A nanobody on a bacterial DNA-binding protein: reading the interface one change at a time

The chemical problem here is a mixed surface. Oily side chains on the target offer a nanobody something to bury against, but positive and negative charges sit among them. A binder has to cover the grease without stranding a charge or placing one beside its like. The target is a DNA-binding protein from Alphaproteobacteria, possibly one domain of it.

Target sequence: MTRSEKAKQVRARLRAAGVQIKEVALELGVESSLVYGVLSGRLKGARGDSRRVAVRLGLVEERPLAERMSEALGRA

Starting nanobody: QVQLQESGGGLVQAGGSLRLSCAASGSLSLILTMGWYRQAPGKQRELVAAIRIGGSTKYANSVKGRFTISRDNAANTVYLQMNSLKPEDTAVYYCNVNTLLIGSSDGNYWGQGTQVTVSS

Predicted starting complex, target first:
Amino acid sequence: MTRSEKAKQVRARLRAAGVQIKEVALELGVESSLVYGVLSGRLKGARGDSRRVAVRLGLVEERPLAERMSEALGRA
Amino acid sequence: QVQLQESGGGLVQAGGSLRLSCAASGSLSLILTMGWYRQAPGKQRELVAAIRIGGSTKYANSVKGRFTISRDNAANTVYLQMNSLKPEDTAVYYCNVNTLLIGSSDGNYWGQGTQVTVSS
């Protein structure tokens, strides 16, 4: 499933549950614009709050710590 | 997946109180709604109370003013304080958790139910 398809499912699930983006933003401690940006794909969710939001929305998977550290070390 | 652990049901005299608890654990994404439904013999399952991700609440008209739903977000636990209980409140009470889970049928999880019996 592509990220775009996942984002469509997220929006559909929020609509079906009657959940507004501002409620998601309040729960996650971020501005609504950040949630919109992550859902639209304008924000890739590579790091920081945008990554945390992307992971919590199910748009990207949380990679195991060992895999992330191995990739970082291998670049050196 | 999500596991739900319910507690707090039992037998109580009319006018009494009970507090139901439901703790959600497991592979949790964003929880959108937590709540309680009930089903009495011969009736359809009905919403009793729900609390949404933003903290807003909804109650069945028959329980307004008597029941209070609350949530401990750190513990992913929902509570139902049931005061001024009536024999008509006798039912099996089911915890319901709706999560933002992509790739599942609907992200909807149900407890096994706990019996509440209110004697006159």

Numbering runs straight along each chain as shown. Everything you will hear, structures and outcomes alike, is computed: each verdict on binding is a prediction resting on a modelled interface, not a measurement.

On the target, V10, L14, V24, L28, V55 and L57 supplied the grease, K6, R13 and R56 the positive charge, and E23, E27 and E62 the negative. In the starting nanobody, L30 and L32 in CDR1 and I53 in CDR2 covered oily patches, while R52 in CDR2 paired with target E23. In CDR3, L100 and I102 packed against the target, and the backbones of T99, L101 and D106 hydrogen-bonded to target R13. Each round changed the best design so far, which I'll call the parent.

We began with G54→S + L100→D. G54, in CDR2, only grazed target E23; L100, in CDR3, packed against V10, R13 and L57. The pair was predicted to bind far worse, so the parent stayed. The model settled on no reliable placement, leaving no new contacts to read. A likely factor is the acid at 100, a charge where the target offers V10 and L57.

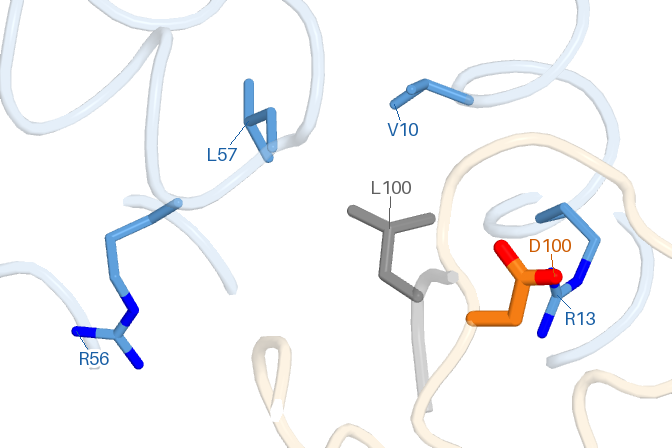
L100→D near target V10, R13, R56 and L57, with the old side chain in gray, the new one in orange and the target in blue. Only one of the repeated predictions is pictured each time, with dashes for its possible hydrogen bonds; the text goes by what most predictions agree on, which may be fewer bonds.

The next round took N98→E + T99→D, both in CDR3. N98 had brushed target R13, and T99's backbone had hydrogen-bonded to it. By the model, this version was about as likely to bind as the parent, which was kept. Neither new acid held a steady contact, and I102 lost its packing on Q9 and V10. The contacts don't explain why the prediction barely moved.

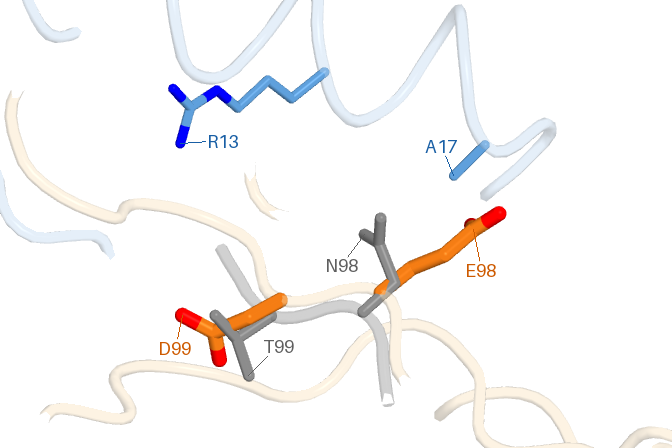
N98→E and T99→D beside target R13 and A17.

Then came L100→Y alone, at the leucine packed on V10, R13 and L57. It was predicted to bind worse, and the parent was retained. Y100 kept only R13, although neighboring L101 picked up L57. The larger, more polar side chain probably suited the oily contacts less well.

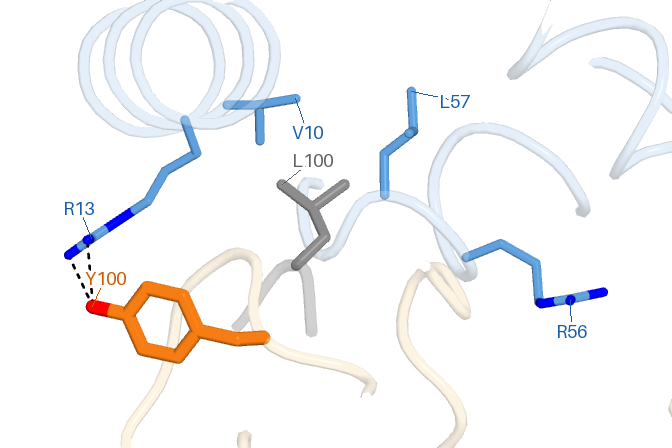
L100→Y near target V10, R13, R56 and L57.

G107→I followed, late in CDR3, where the glycine had barely reached target R13. This change was predicted to bind better and became the parent. I107 packed on R13, and framework residue N73 gained packing on E27, while L30 lost V24 and L28. The added side chain plausibly helped by covering more of R13.

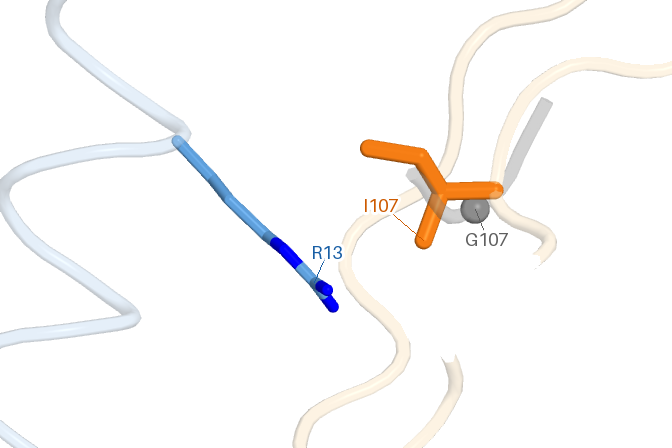
G107→I beside target R13.

With I107 in place, the next round made L30→E + R52→L. L30 packed on target R56; R52 paired with E23, and its side chain hydrogen-bonded to the backbone of G18. The model made this double change far less likely to bind, and it was dropped. E30 only skimmed R56, and L52 packed on E23 without the salt bridge. Losing that charge pairing may have hurt, but the two changes can't be separated.

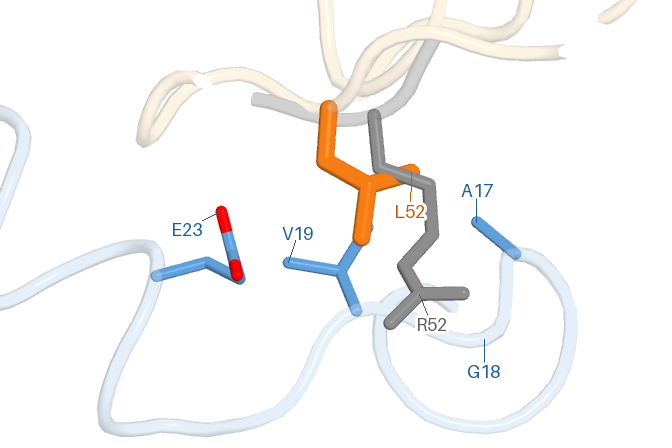
R52→L near target A17, G18, V19 and E23.

G54→Y + I102→V + S104→E came next. G54 lay lightly against E23 and L26, I102 packed on K6, Q9, V10 and G58, and S104's backbone hydrogen-bonded to R13. Together they were predicted to bind far worse, so the parent held. Y54 packed on E23 and L26, V102 reached M1, K6 and G58 but not Q9 or V10, and E104 kept the backbone bond. Those contacts don't account for so large a drop.

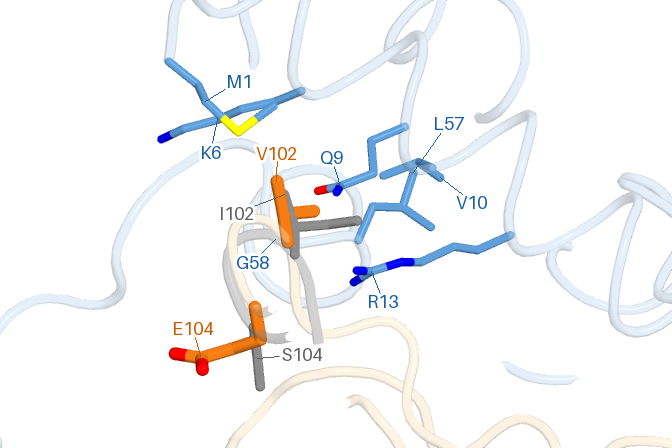
I102→V and S104→E near target M1, K6, Q9, V10, R13, L57 and G58.

Back on the same parent, we tried I53→S + G103→P + S105→A. I53 packed on V19, E23 and E27; G103's backbone hydrogen-bonded to Q9; S105 lightly met R13. Predicted binding was far worse, and none of the three went forward. No dependable pose emerged. Serine at 53 offers less oily surface, a plausible part of the loss, though the trio hides each share.

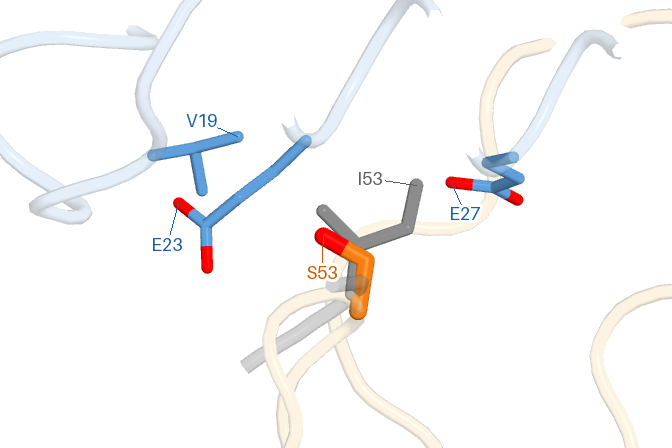
I53→S beside target V19, E23 and E27.

The following round combined L100→E + G103→M + S105→A. The old residues were the leucine on V10, R13 and L57, the glycine bonded to Q9, and the serine near R13. This set, too, was far less likely to bind, by the model, and the parent was unchanged. Again the complex had no trustworthy arrangement. A charged glutamate in place of the buried leucine is a reasonable suspect, not a proven one.

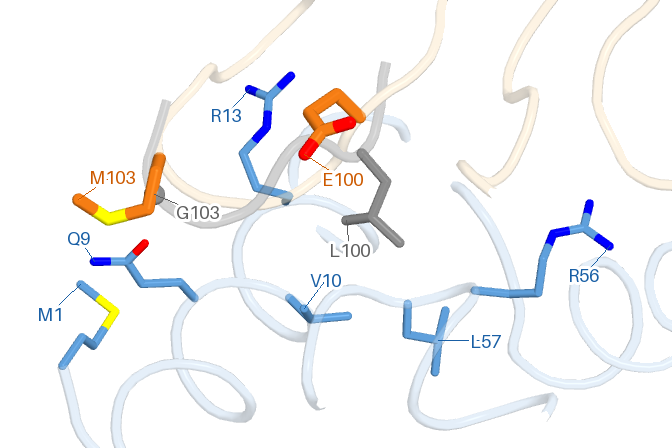
L100→E and G103→M near target M1, Q9, V10, R13, R56 and L57.

L100→V + G103→R kept position 100 oily and put a positive charge at 103, where the glycine backbone had bonded to Q9. The prediction was far worse binding, so the parent remained. V100 packed on V10, L14 and L57 but lost R13; R103 found no lasting partner. L32 let go of L14 and A17, even as L30 gained V24 and L28. The smaller valine may have filled the site less well, but R103 came with it.

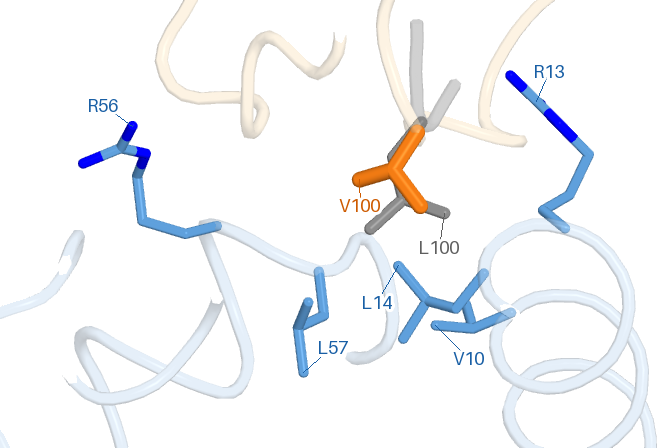
L100→V near target V10, R13, L14, R56 and L57.

Another triple put I53→N + G54→D + L100→I on the parent. I53 covered V19, E23 and E27, G54 touched E23 and L26 faintly, and L100 packed on V10, R13 and L57. It was predicted to bind far worse and was set aside. The model gave no firm pose. D54 would have put a negative charge near target E23, a likely source of repulsion, but its share is unknown.

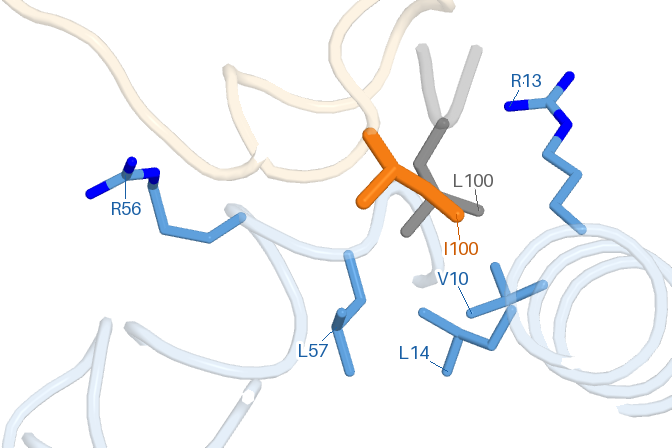
L100→I near target V10, R13, L14, R56 and L57.

R52→T + I102→V then swapped out the arginine that paired with E23 and trimmed the isoleucine on K6, Q9, V10 and G58. The double change was predicted to bind better and became the new parent. T52 packed on V19 and hydrogen-bonded to E23; V102 kept K6 and G58. L32 gained R13, while L100 lost it. Threonine's polarity may have let it keep a link to E23 without a charge, though the gain belongs to the pair.

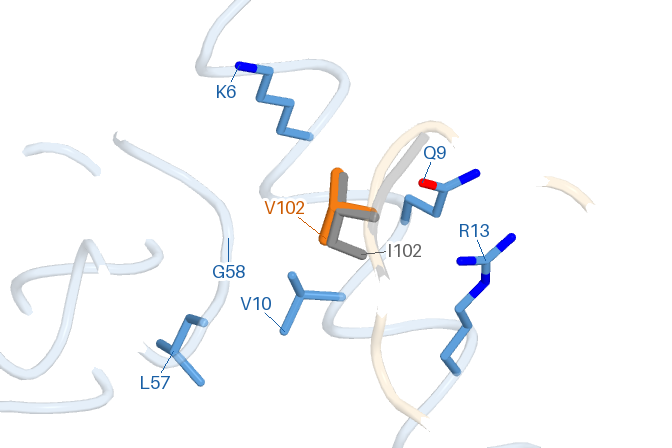
I102→V near target K6, Q9, V10, R13, L57 and G58.

From there we took N98→Y + V102→I + I107→G, the last two restoring earlier residues. N98 had barely met A17, V102 packed on K6 and G58, and I107 packed on R13. By the model the trio was more likely to bind, and it became the parent. Y98 packed on R13, A16 and A17, and I102 spanned K6, Q9, V10, R13 and G58. L28 gained V55, E62 and a backbone bond to R56, while T52 lost its bond to E23. The broad aromatic ring at 98 probably added useful cover, but no single change can claim the gain.

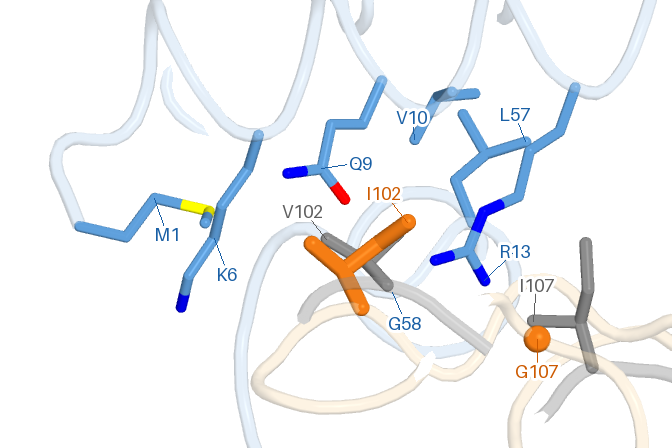
V102→I and I107→G near target M1, K6, Q9, V10, R13, L57 and G58.

T52→K + D106→P tested two residues with light contacts: T52 near A17 and V19, D106 near R13. Together they were predicted to bind far worse, leaving the parent in place. K52's side chain hydrogen-bonded to the backbone of G18, L100 gained L14, and P106 still just met R13. Nothing in those contacts explains the fall.

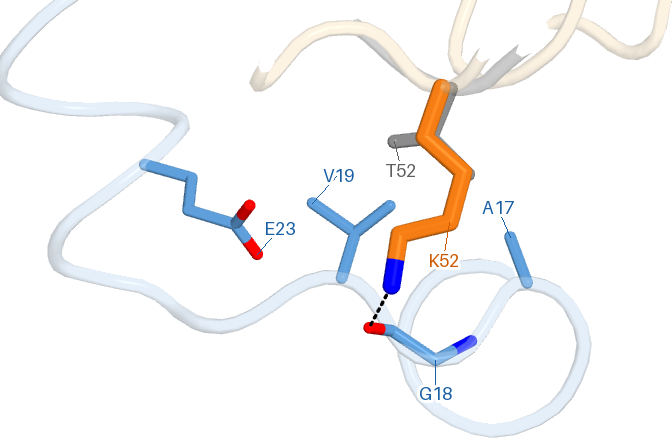
T52→K near target A17, G18, V19 and E23.

Next, Y98→G + I102→Y removed one aromatic and added another. Y98 had packed on R13, A16 and A17; I102 on K6, Q9, V10, R13 and G58. Binding was predicted to be far worse, and the parent stood. G98 scarcely met R13, Y102 packed only on R13, and L28 lost V55 and E62. The lost packing at both positions probably contributed.

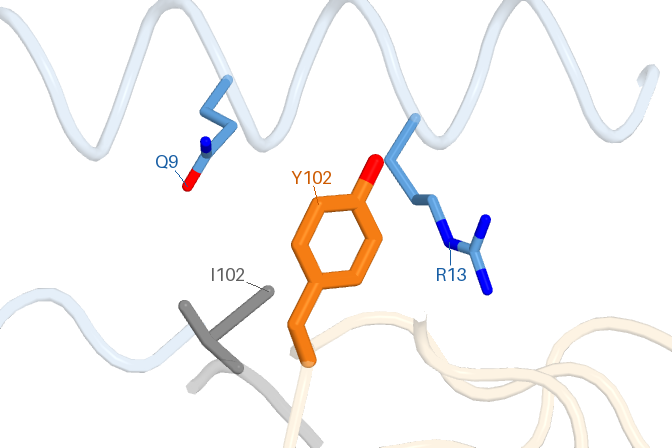
I102→Y near target Q9 and R13.

S29→E was a lone change in CDR1, at a serine lightly touching V55, R56 and G58. The model judged it far less likely to bind, so it was not carried forward. E29 remained only lightly in touch with R56 and G58, L28 lost V55, and I102 lost G58. The bulkier, charged side chain may have disturbed its oily neighbors; nearness to positive R56 did not rescue it.

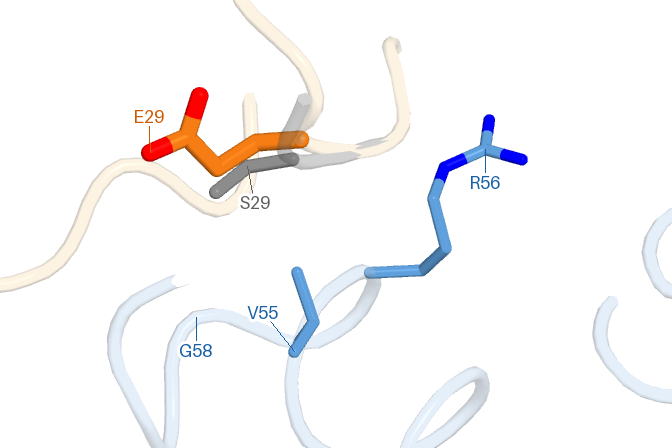
S29→E near target V55, R56 and G58.

L28→D + L100→S then struck two leucines, L28 on V55 and E62, and L100 on V10, R13 and L57. The pair was predicted to bind far worse; the parent was kept. D28 retained its backbone bond to R56 but lost both packing contacts. S100 packed only on L57, with a side-chain hydrogen bond to that residue's backbone. Swapping grease for polarity at both sites is the likely cause.

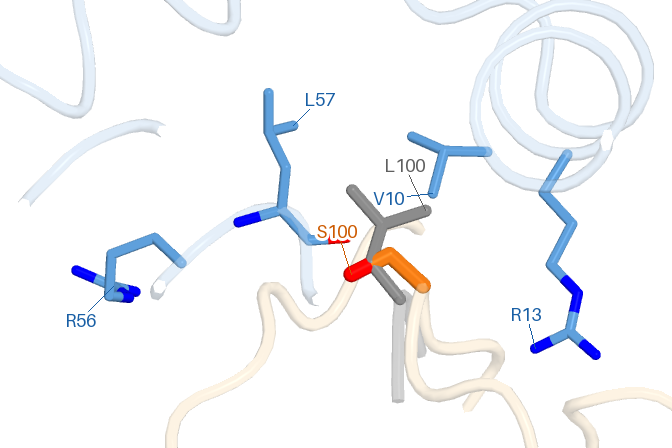
L100→S near target V10, R13, R56 and L57.

L32→R changed one CDR1 residue, a leucine packed on R13, L14, A17 and V19. Predicted binding was far worse, and the leucine was retained. The model found no settled pose. A positive charge placed among oily residues and close to positive R13 is a plausible reason.

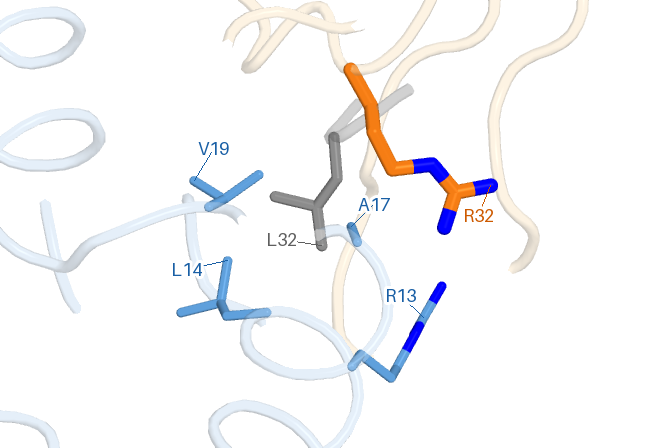
L32→R near target R13, L14, A17 and V19.

Y98→F + T99→R came next. Y98 packed on R13, A16 and A17, and T99's backbone hydrogen-bonded to R13. This version was far less likely to bind, by the model, and the parent stayed. F98 kept R13 and A17 but lost A16; R99 had no steady contact. A positive R99 near R13 may have been repelled, though the tyrosine's lost hydroxyl can't be excluded.

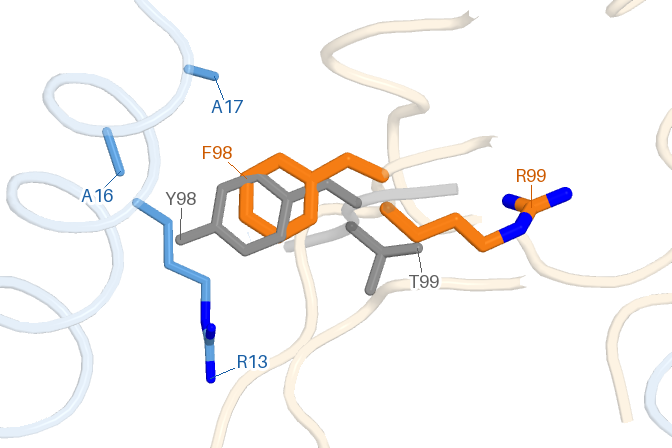
Y98→F and T99→R near target R13, A16 and A17.

L32→I + S105→E paired a subtle change with a charged one. L32 touched R13, L14, A17 and V19, and S105's backbone bonded to R13. The two were predicted to bind far worse, and the parent was kept. I32 lost only V19, and E105 kept its backbone bond, while L28 lost V55 and Y98 lost A16. These modest shifts don't explain the size of the drop.

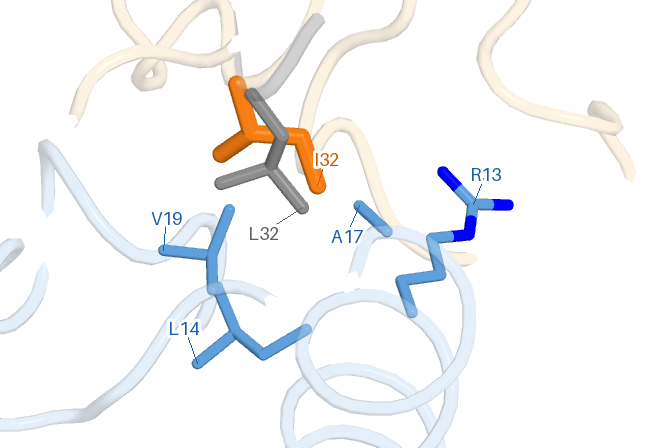
L32→I near target R13, L14, A17 and V19.

The best design was therefore the parent that came out of N98→Y + V102→I + I107→G. It differs from the start only by R52→T and N98→Y, and is predicted to bind far better.

Final nanobody: QVQLQESGGGLVQAGGSLRLSCAASGSLSLILTMGWYRQAPGKQRELVAAITIGGSTKYANSVKGRFTISRDNAANTVYLQMNSLKPEDTAVYYCNVYTLLIGSSDGNYWGQGTQVTVSS

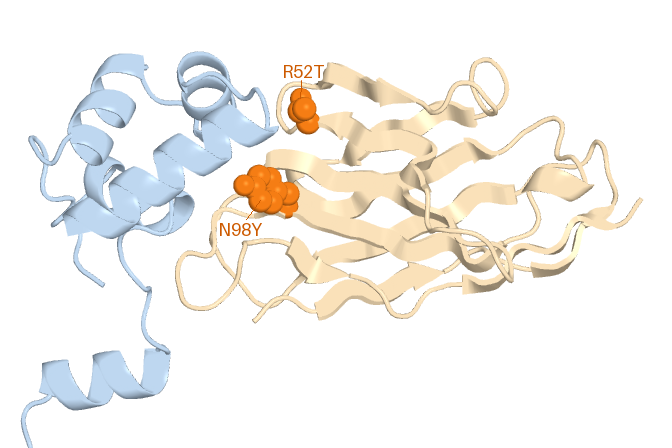
The whole final complex, target in pale blue and nanobody in pale orange, with the side chains that differ from the start as orange spheres.

So what does this target want? The predictions favor oily side chains at L28, L30, L32, I53, L100 and I102. L100 is the most tested: tyrosine alone was worse, and no replacement, oily or polar, ranked better. At 102, isoleucine and valine both appeared in improved designs. At 98, a broad aromatic covers R13, A16 and A17; whether its hydroxyl matters is unresolved. The backbones of T99, L101 and S105 all reach R13, so that stretch of CDR3 deserves care.

Threonine at 52 belongs to the best design, though its own effect was never isolated. Position 107 stays open, since isoleucine helped alone but glycine returned in a better combination. Avoid arginine at 32 and glutamate at 29, each far worse by itself. Be wary of charge at 28, 30 and 100, and of replacing G54 or G103, where every attempt fell far behind but always in company.